Interviewer: The target is NrdR, a transcriptional repressor from Pseudomonadota.

Its sequence is: MKCPFCSHLETQVIETRVFEDAASIRRRRQCAACSKRFTTYERSDVSFPAVVKKDGRRVEYGHDKLLASFKLALRKRPVSTGRIDSAIERIEEKLLNLGLREVPSSRIGELVMRELKKLDKVAYIRFASVYRSFEGIDDFRALVDEVRK

The starting minibinder, 84 residues long, is: GKPEVKKEGDYYVVRLPLEKDILIFYFEEEIGAKKLRDMLNKSKPEFIRLLNEEPELIDLFLTWVQLAFLWQGWPAIAKAEKRQ

Predicted starting complex, target first:
Amino acid sequence: MKCPFCSHLETQVIETRVFEDAASIRRRRQCAACSKRFTTYERSDVSFPAVVKKDGRRVEYGHDKLLASFKLALRKRPVSTGRIDSAIERIEEKLLNLGLREVPSSRIGELVMRELKKLDKVAYIRFASVYRSFEGIDDFRALVDEVRK
Amino acid sequence: GKPEVKKEGDYYVVRLPLEKDILIFYFEEEIGAKKLRDMLNKSKPEFIRLLNEEPELIDLFLTWVQLAFLWQGWPAIAKAEKRQ
């Protein structure tokens, strides 16, 4: 690794520390030429696929949008934040393992529905009503009827 | 009266007055606000009566709108305020 002080190309690791989450590594390095020391951090560089909407728009995958979807669908439902976090982690793992540059938003919607079905029937119904159709007030009436069954 | 889109600071706001409450929807993007306005203006009188007669459905409606517009890409923040 290049020295940030003198641009010499040879620097040596003199200490390594792995953080508790095992997700990043801190290294202390020393330049072979100027002997100055500096710190580097390593973590995986992974990219989620872009999301392609029904209308053809391409957007970046957003963890916060996925989290907001779960929070809204599960509003006032007895499901812990830990279970929500675990569901999101499973979806994100699946998305990374596809190895694709792009994924249709419908694919993410299907993953969300599968997780919500495990978590809470009412939240599943709420999300499915929006995922399948949101064109008019009759769609809300249908949601009310299904929730009340 | 009919719901309108008003620009208020950084938001485009749609208000739906009910008998005891006013439902308020804040959009960062005008297209989302206009879409909600148009949908509300096409609503049947029976929908407004439903919300007035069963106020417990208000929270579900606010949640449904927020979830729907989040997935369309024009997120909304929604709340209900009591009328004086």

Where does the binder sit?

Designer: On a mostly helical surface, where hydrophobic target residues such as Phe127, Val130, Phe134 and Phe140 are bordered by the basic Arg75, Lys76 and Arg148. The binder's third helix makes most of the contacts. All structures and outcomes here are computed predictions, not laboratory measurements.

Interviewer: On that helix, Ala68 touches the target's Val130 and Phe134, and Gln72 makes a backbone hydrogen bond to its Arg57. What do Ala68Tyr and Gln72Tyr do?

Designer: The design comes out behind the start in the prediction. Tyr72 adds a hydrogen bond to target Glu135, but binder positions 39, 64, 68 and 69 all lose Phe134. A ring in place of the small alanine may crowd that patch.

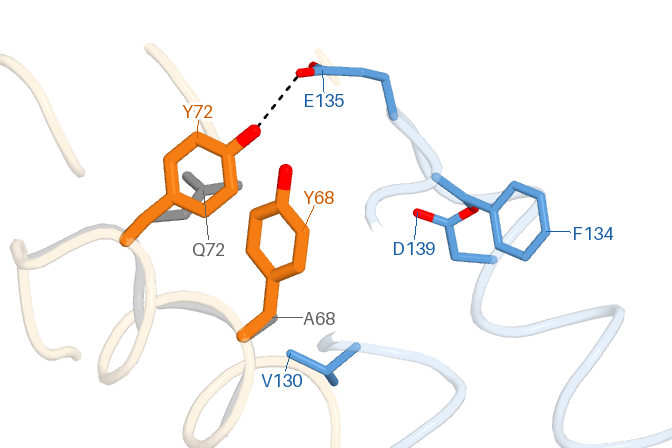
Ala68Tyr and Gln72Tyr, with old side chains gray, new ones orange, and target Val130, Phe134, Glu135 and Asp139 blue. In every panel, a dashed line is a polar contact in that particular model; the description keeps to bonds found in a majority of the models.

Interviewer: And Leu50Asp with Leu60Tyr? Leu50, on the second helix, grazes target Arg141, while Leu60 rests against target Arg126, Phe140 and Leu143.

Designer: That pair is predicted to be damaging. Asp50 gains a salt bridge to Arg141, and Tyr60 trades Arg126 and Leu143 for Val144 and Val147. Tyrosine may fit poorly where leucine sits.

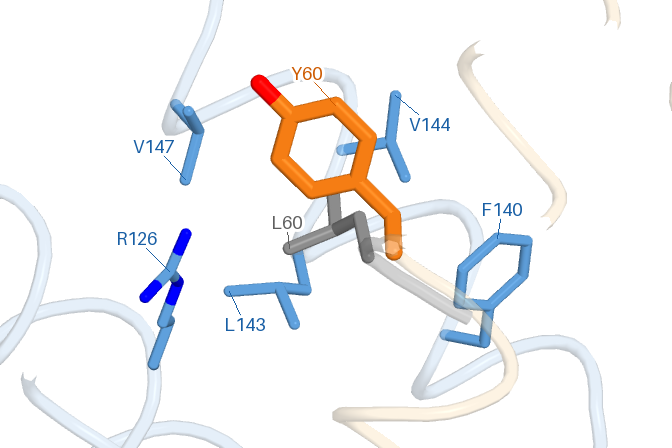
Leu60Tyr with target Arg126, Phe140, Leu143, Val144 and Val147.

Interviewer: The binder's loop residue Glu54 pairs with target Arg148, Phe61 covers target Ile137 and Phe140, and Gln72 bonds to Arg57. What about Glu54Gly, Phe61Glu and Gln72Ser?

Designer: They come out far behind in the prediction, with no reliable placement of the binder. Removing a salt bridge and pushing a charge onto hydrophobic residues could both contribute.

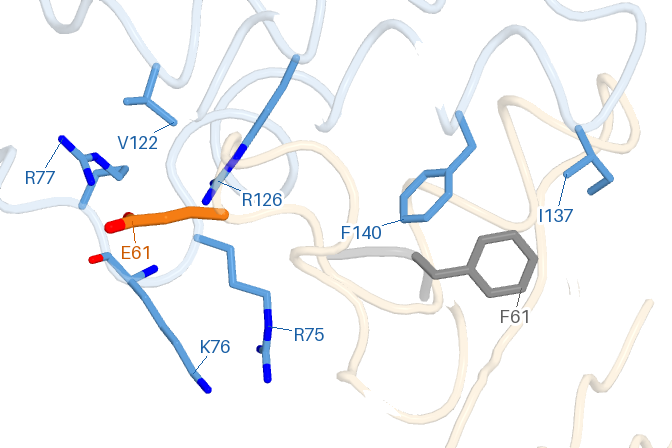
Phe61Glu laid onto the earlier design's pose, with target residues including Arg126, Ile137 and Phe140.

Interviewer: Binder Asp59 forms salt bridges with Arg75 and Lys76, and Leu67 nestles among the target's Ser69, Leu72, Ala73, Phe127 and Val130. How do Asp59Asn and Leu67Gln fare?

Designer: They are predicted to be severely damaging, and no trustworthy complex emerges. One amide removes a complementary charge and the other brings polarity into a greasy pocket, so either could be responsible.

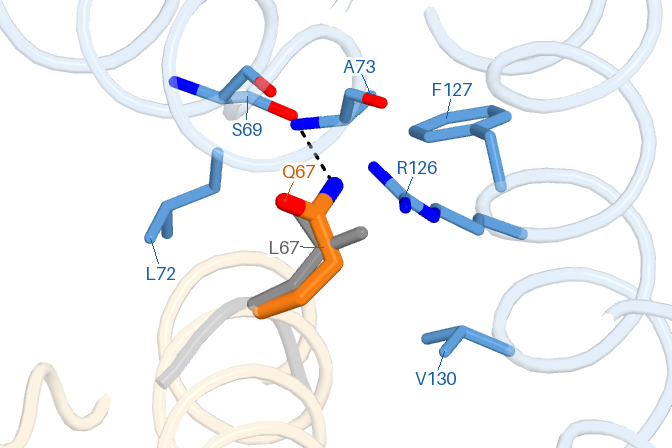
Leu67Gln among target Ser69, Leu72, Ala73, Phe127 and Val130.

Interviewer: Met39, on the first helix, lies against target Phe134, Gly136 and Ile137. What if Met39Tyr joins Gln72Met, at the position bonded to Arg57?

Designer: This comes out ahead in the prediction and becomes the best design so far. Tyr39 leans on Phe134, and Met72 reaches it too while keeping the backbone bond. Binder Glu46 and Leu50 pick up Ile137 and Phe140, respectively. Fuller coverage of these hydrophobic residues may explain the gain, though neither mutation can be credited alone.

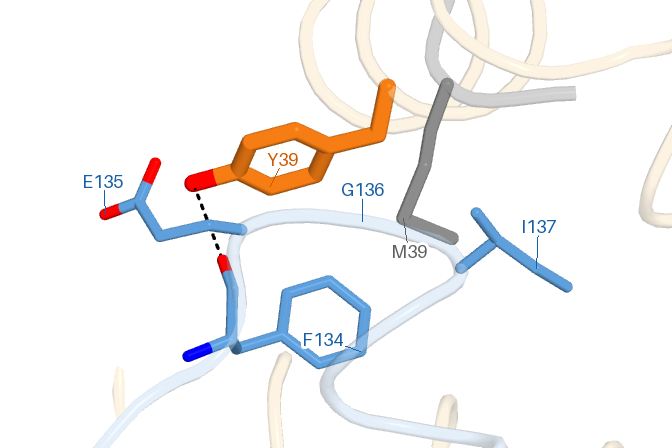
Met39Tyr beside target Phe134, Glu135, Gly136 and Ile137.

Interviewer: On the third helix, Val65 skims target Phe134 and Gln66 touches target Leu72. What happens with Val65Met and Gln66Phe?

Designer: The prediction puts them far behind the best design so far. Met65 reaches Phe134 and Ile137, and Phe66 keeps Leu72. Other contacts come and go, but they don't explain so large a drop.

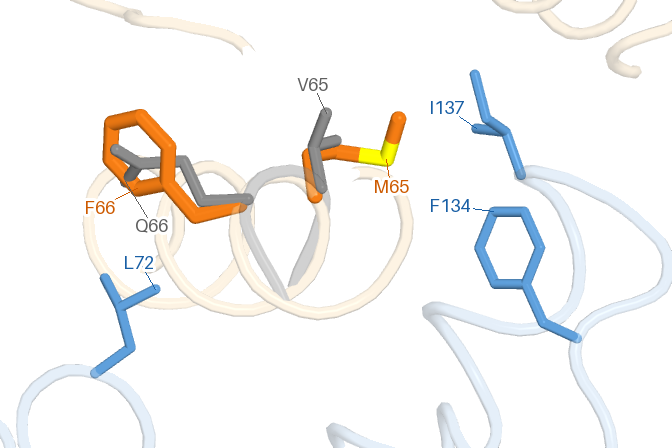
Val65Met and Gln66Phe with target Leu72, Phe134 and Ile137.

Interviewer: Phe47, on the second helix, meets target Ile137 and Phe140, and Met72 has Arg57 and Phe134. What of Phe47Trp with Met72Gln?

Designer: The pair is predicted to be advantageous, and both are carried forward. Trp47 adds target Gly136, while the restored Gln72 keeps only its backbone bond. Binder Trp64 gains Val130 and a hydrogen bond to Ser129. The broader indole ring plausibly settles the binder onto this patch, although its effect isn't isolated.

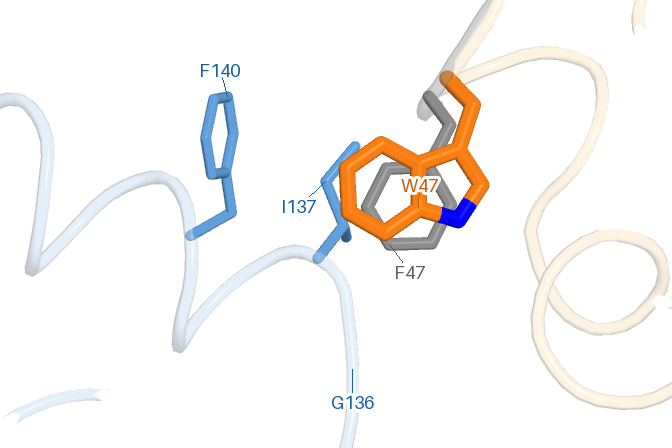
Phe47Trp against target Gly136, Ile137 and Phe140.

Interviewer: Tyr39 now spans target Phe134 through Gly136, hydrogen bonding to the glycine's backbone. Glu46 brushes target Ile137 and Arg141, and Leu67 fills its pocket, Arg126 included. What about Tyr39Phe, Glu46Ala and Leu67Ile?

Designer: Together they come out ahead in the prediction, giving a new best design so far. Phe39 keeps the packing without the hydrogen bond, Ala46 just grazes Ile137, and Ile67 retains every partner except Ser69. The tyrosine hydroxyl seems dispensable, but the contacts offer no clear reason for the gain.

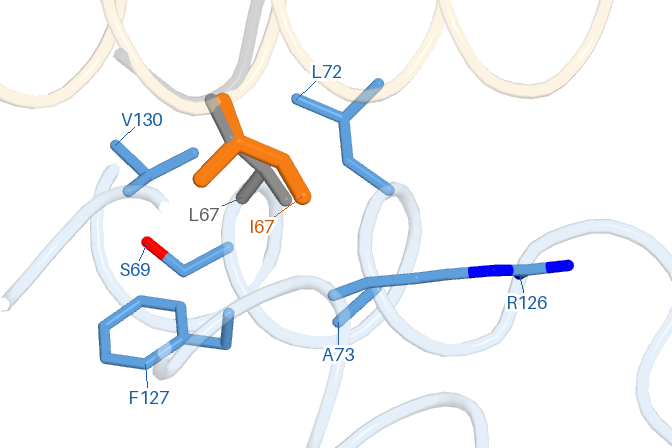
Leu67Ile among target Ser69, Leu72, Ala73, Arg126, Phe127 and Val130.

Interviewer: Binder Leu57 sits on target Phe140 and Val144. What does Leu57Trp do alongside Ile67Pro, in that pocket by Phe127?

Designer: The predicted damage is large, and the binder's position becomes uncertain. Proline lacks the backbone hydrogen a helix needs and probably disrupts this one. The tryptophan's bulk may also hurt.

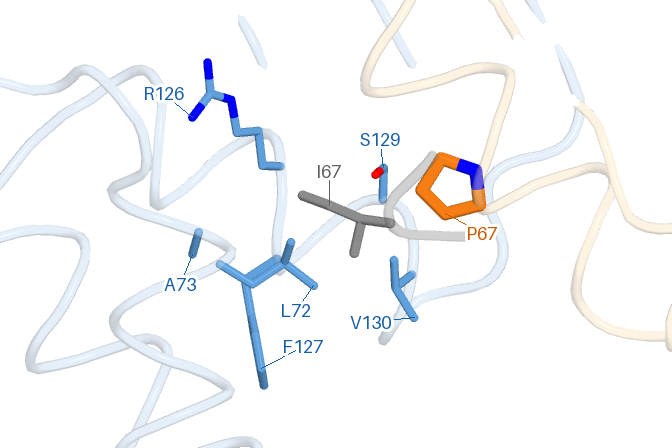
Ile67Pro with target Leu72, Ala73, Arg126, Phe127, Ser129 and Val130.

Interviewer: Take Asp59Glu, at the salt bridges to Arg75 and Lys76, with Ile67Thr in the same pocket as before. Where does that land?

Designer: Far behind in the prediction. Glu59 hardly reaches either basic residue, and Thr67 holds only target Phe127 and Val130. Keeping the charge apparently doesn't preserve the bridges' geometry, and threonine offers less hydrophobic surface than isoleucine.

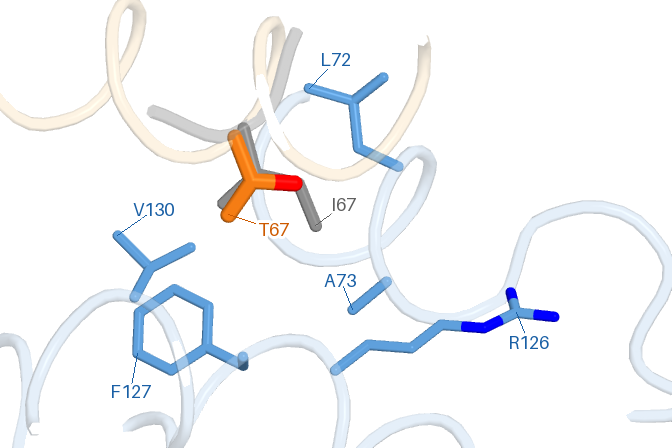
Ile67Thr with target Leu72, Ala73, Arg126, Phe127 and Val130.

Interviewer: Binder Leu70 rests on the target's Ala68 and Ser69. What about Leu70Phe with Asp59Ser, again at those salt bridges?

Designer: This design is predicted to be very damaging. Ser59 loses both bridges, Phe70 shifts from target Ala68 to Lys65, and binder Trp71 loses its hydrogen bond to Ser69. The missing charge and the larger ring may each carry a cost.

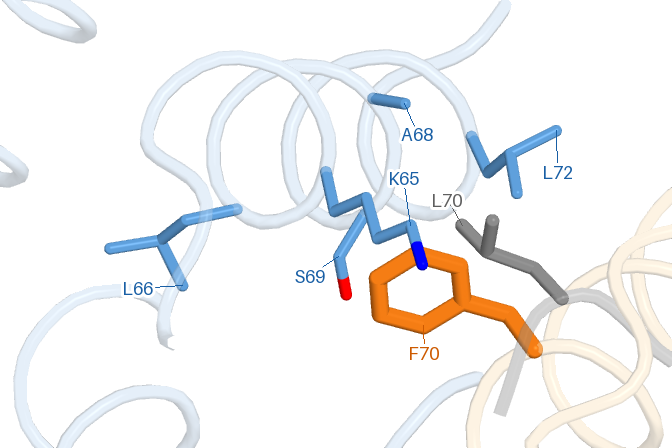
Leu70Phe near target Lys65, Leu66, Ala68, Ser69 and Leu72.

Interviewer: Trp47 covers target Gly136, Ile137 and Phe140, while Ile67 lies between Leu72 and Val130. How do Trp47Tyr and Ile67Leu compare?

Designer: They are predicted to be tolerated, about level with the best design so far, which stays unchanged. Tyr47 touches only Ile137 but hydrogen bonds to its backbone, perhaps offsetting the lost packing. Leu67 swaps Val130 for Ser69, and binder Trp64 loses its bond to Ser129.

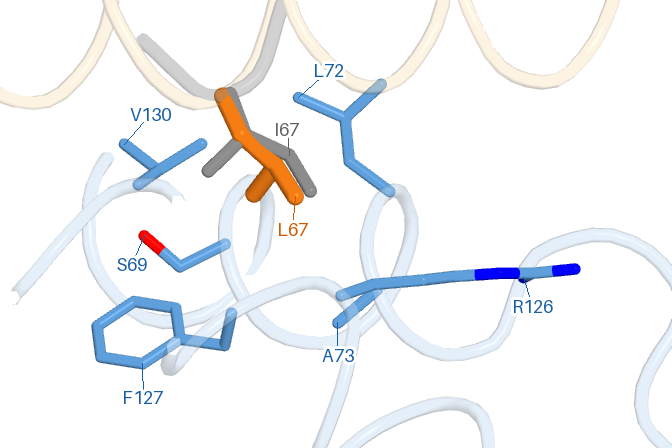
Ile67Leu with target Ser69, Leu72, Ala73, Arg126, Phe127 and Val130.

Interviewer: And if that pocket mutation, Ile67Leu, comes with Val65Arg, where valine only skims target Phe134?

Designer: Then the design falls behind in the prediction. Leu67 makes the same swap and Arg65 remains peripheral, but binder Phe39 loses Phe134 and Glu135, and binder Ala68 loses Val130. Since leucine is tolerated in the previous design, arginine is the likelier cause.

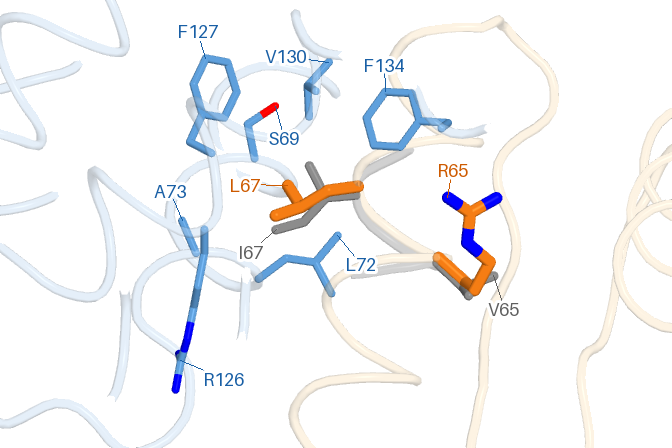
Ile67Leu and Val65Arg with target residues including Leu72, Phe127, Val130 and Phe134.

Interviewer: Leu50 now touches target Ile137 and Phe140, Asp59 has its bridges, and Leu60 meets Arg126, Phe140 and Leu143. What do Leu50Ile, Asp59Ser and Leu60Tyr give?

Designer: A design that comes out far behind in the prediction. Ile50 keeps only Ile137, Ser59 has no stable partner, and Tyr60 again leaves Arg126 and Leu143. The repeated losses suggest that both the charge at 59 and the fit at 60 matter.

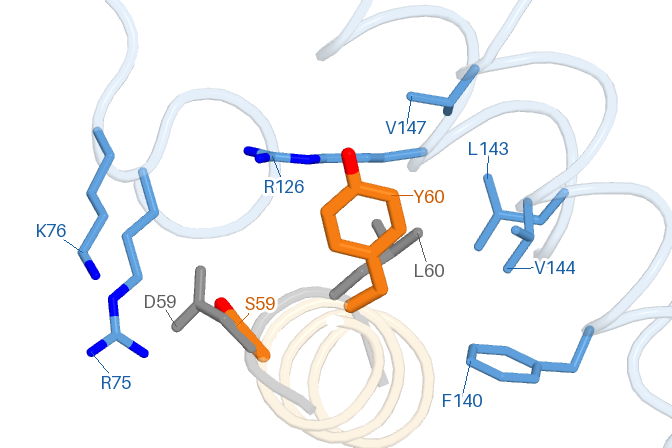
Leu60Tyr and Asp59Ser with target residues including Arg75, Lys76, Arg126, Phe140 and Val147.

Interviewer: Consider Glu54Asn, Phe61Pro and Gln72Leu. The existing residues contact target Arg148, Phe140 and Arg57, respectively.

Designer: These are predicted to be heavily damaging, leaving no dependable binding arrangement. A proline within the third helix is a likely cause, though the loss of an aromatic ring and an acidic group could contribute.

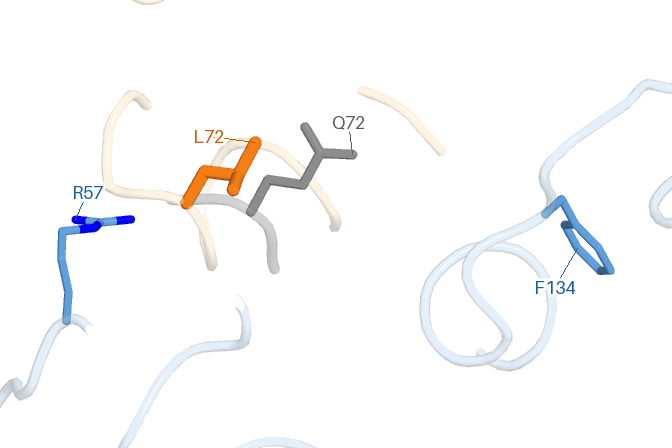
Gln72Leu beside target Arg57 and Phe134.

Interviewer: What about Leu50Ile, Glu54Asp and Thr63Val? Leu50 lies on target Ile137 and Phe140, Glu54 pairs with Arg148, and Thr63 lightly contacts Leu72, Arg75 and Arg126.

Designer: The prediction is essentially unchanged, so they are tolerated but not carried forward. Ile50 keeps Phe140, Asp54 preserves the salt bridge, and Val63 settles against Arg75, although binder Arg49 nears the like-charged target Arg141. The loop may be flexible enough to accept either acid.

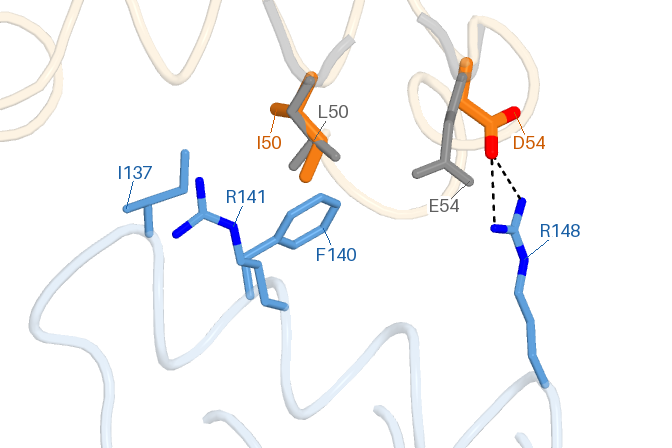
Leu50Ile and Glu54Asp with target Ile137, Phe140, Arg141 and Arg148.

Interviewer: Binder Phe39 covers Phe134 through Gly136. Trp64 bonds to target Ser129 amid Val130, Phe134, Asp139, Phe140 and Leu143. What follows from Phe39Glu and Trp64Phe?

Designer: They come out far behind in the prediction. Phe64 keeps the packing partners but cannot make the hydrogen bond, and Glu39 retains only Phe134. That bond also disappears in a tolerated design, so the smaller ring, or a negative charge near target Glu135, may matter more.

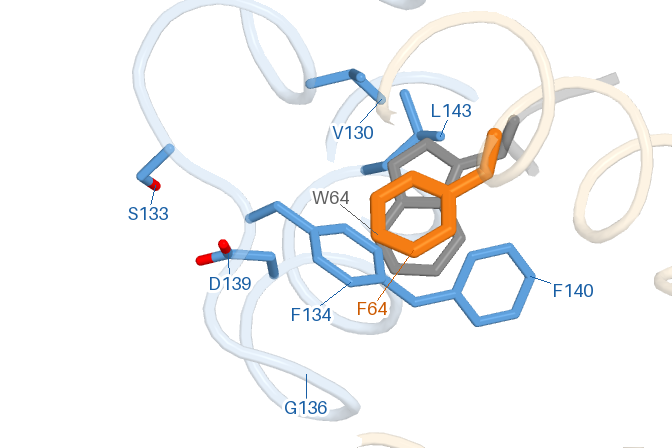
Trp64Phe among target residues including Val130, Phe134, Asp139, Phe140 and Leu143.

Interviewer: Trp47 spans target Gly136, Ile137 and Phe140, while the binder's loop residue Trp74 brushes Arg57. How about Trp47Leu and Trp74Ile?

Designer: The combination is predicted to be damaging. Leu47 holds only Ile137, and Ile74 makes no lasting contact. Leucine gives up packing as tyrosine does at 47, but without a compensating hydrogen bond, which may explain the difference.

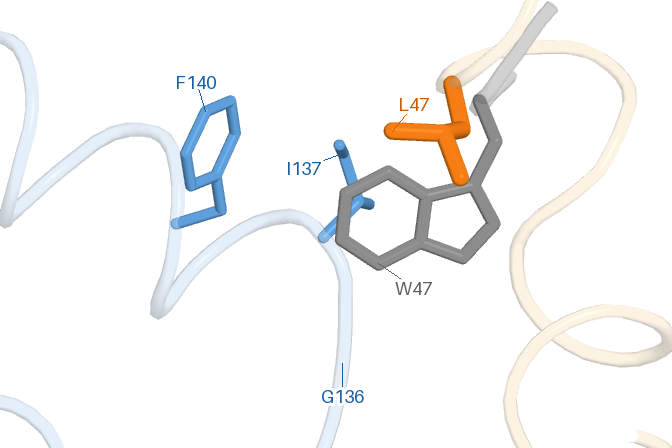
Trp47Leu against target Gly136, Ile137 and Phe140.

Interviewer: Binder Gln66 touches target Leu72, binder Ala68 meets Val130 and Phe134, and Leu70 rests on target Ala68 and Ser69. What do Gln66Leu, Ala68Tyr and Leu70Met do?

Designer: They come out behind in the prediction. Leu66 and Tyr68 keep their partners, Met70 trades Ser69 for Leu72, and binder Phe69 loses Phe134. Both designs containing Tyr68 lose that contact, which suggests crowding.

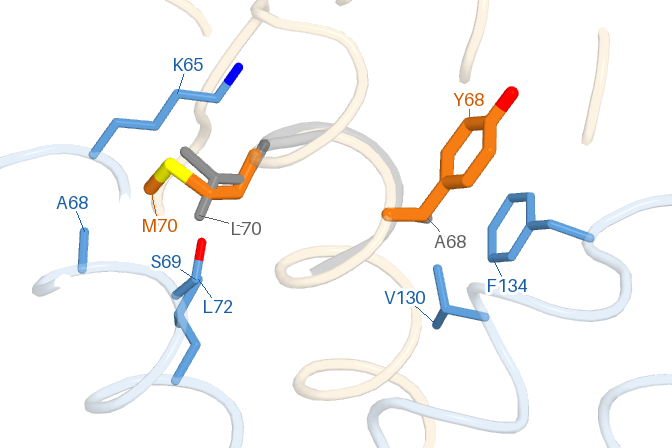
Leu70Met and Ala68Tyr with target Lys65, Ala68, Ser69, Leu72, Val130 and Phe134.

Interviewer: Which design is best overall?

Designer: The one carrying Met39Phe, Glu46Ala, Phe47Trp and Leu67Ile relative to the start. It comes out far ahead of the start in the prediction, with a confidently modelled interface.

Its sequence is: GKPEVKKEGDYYVVRLPLEKDILIFYFEEEIGAKKLRDFLNKSKPAWIRLLNEEPELIDLFLTWVQIAFLWQGWPAIAKAEKRQ

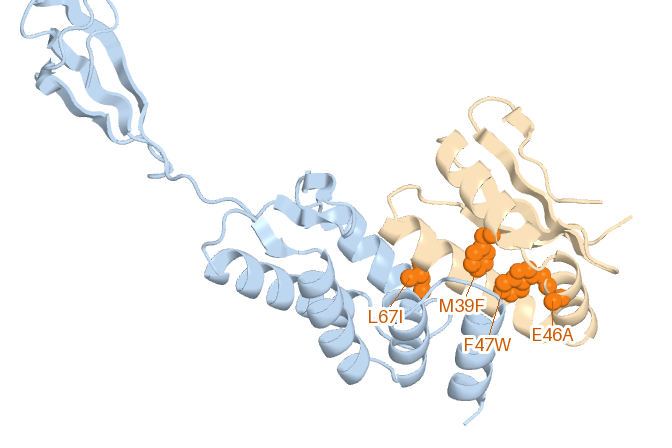
The whole final complex, with the target pale blue, the binder pale orange, and side chains that differ from the start as orange spheres.

Interviewer: So what does this target want from a binder?

Designer: The predictions favor an unbroken third helix with a closely fitted hydrophobic face. That means Leu60, Phe61 and Trp64 around target Phe140, isoleucine or leucine at 67 against target Phe127, and a small residue at binder position 68. Binder Trp71, never mutated, extends that face to target Ile108, Gly109 and Val112.

They also favor aromatic side chains at binder positions 39 and 47, covering the target from Phe134 to Phe140. At the edges they favor acids: aspartate at 59 for target Arg75 and Lys76, and either acid at 54 for Arg148.

They disfavor prolines in the helix, polar residues at 67, charges at 39, 61 or 65, and tyrosine at 60 or 68. Because the mutations always come in groups, each of these preferences remains an inference.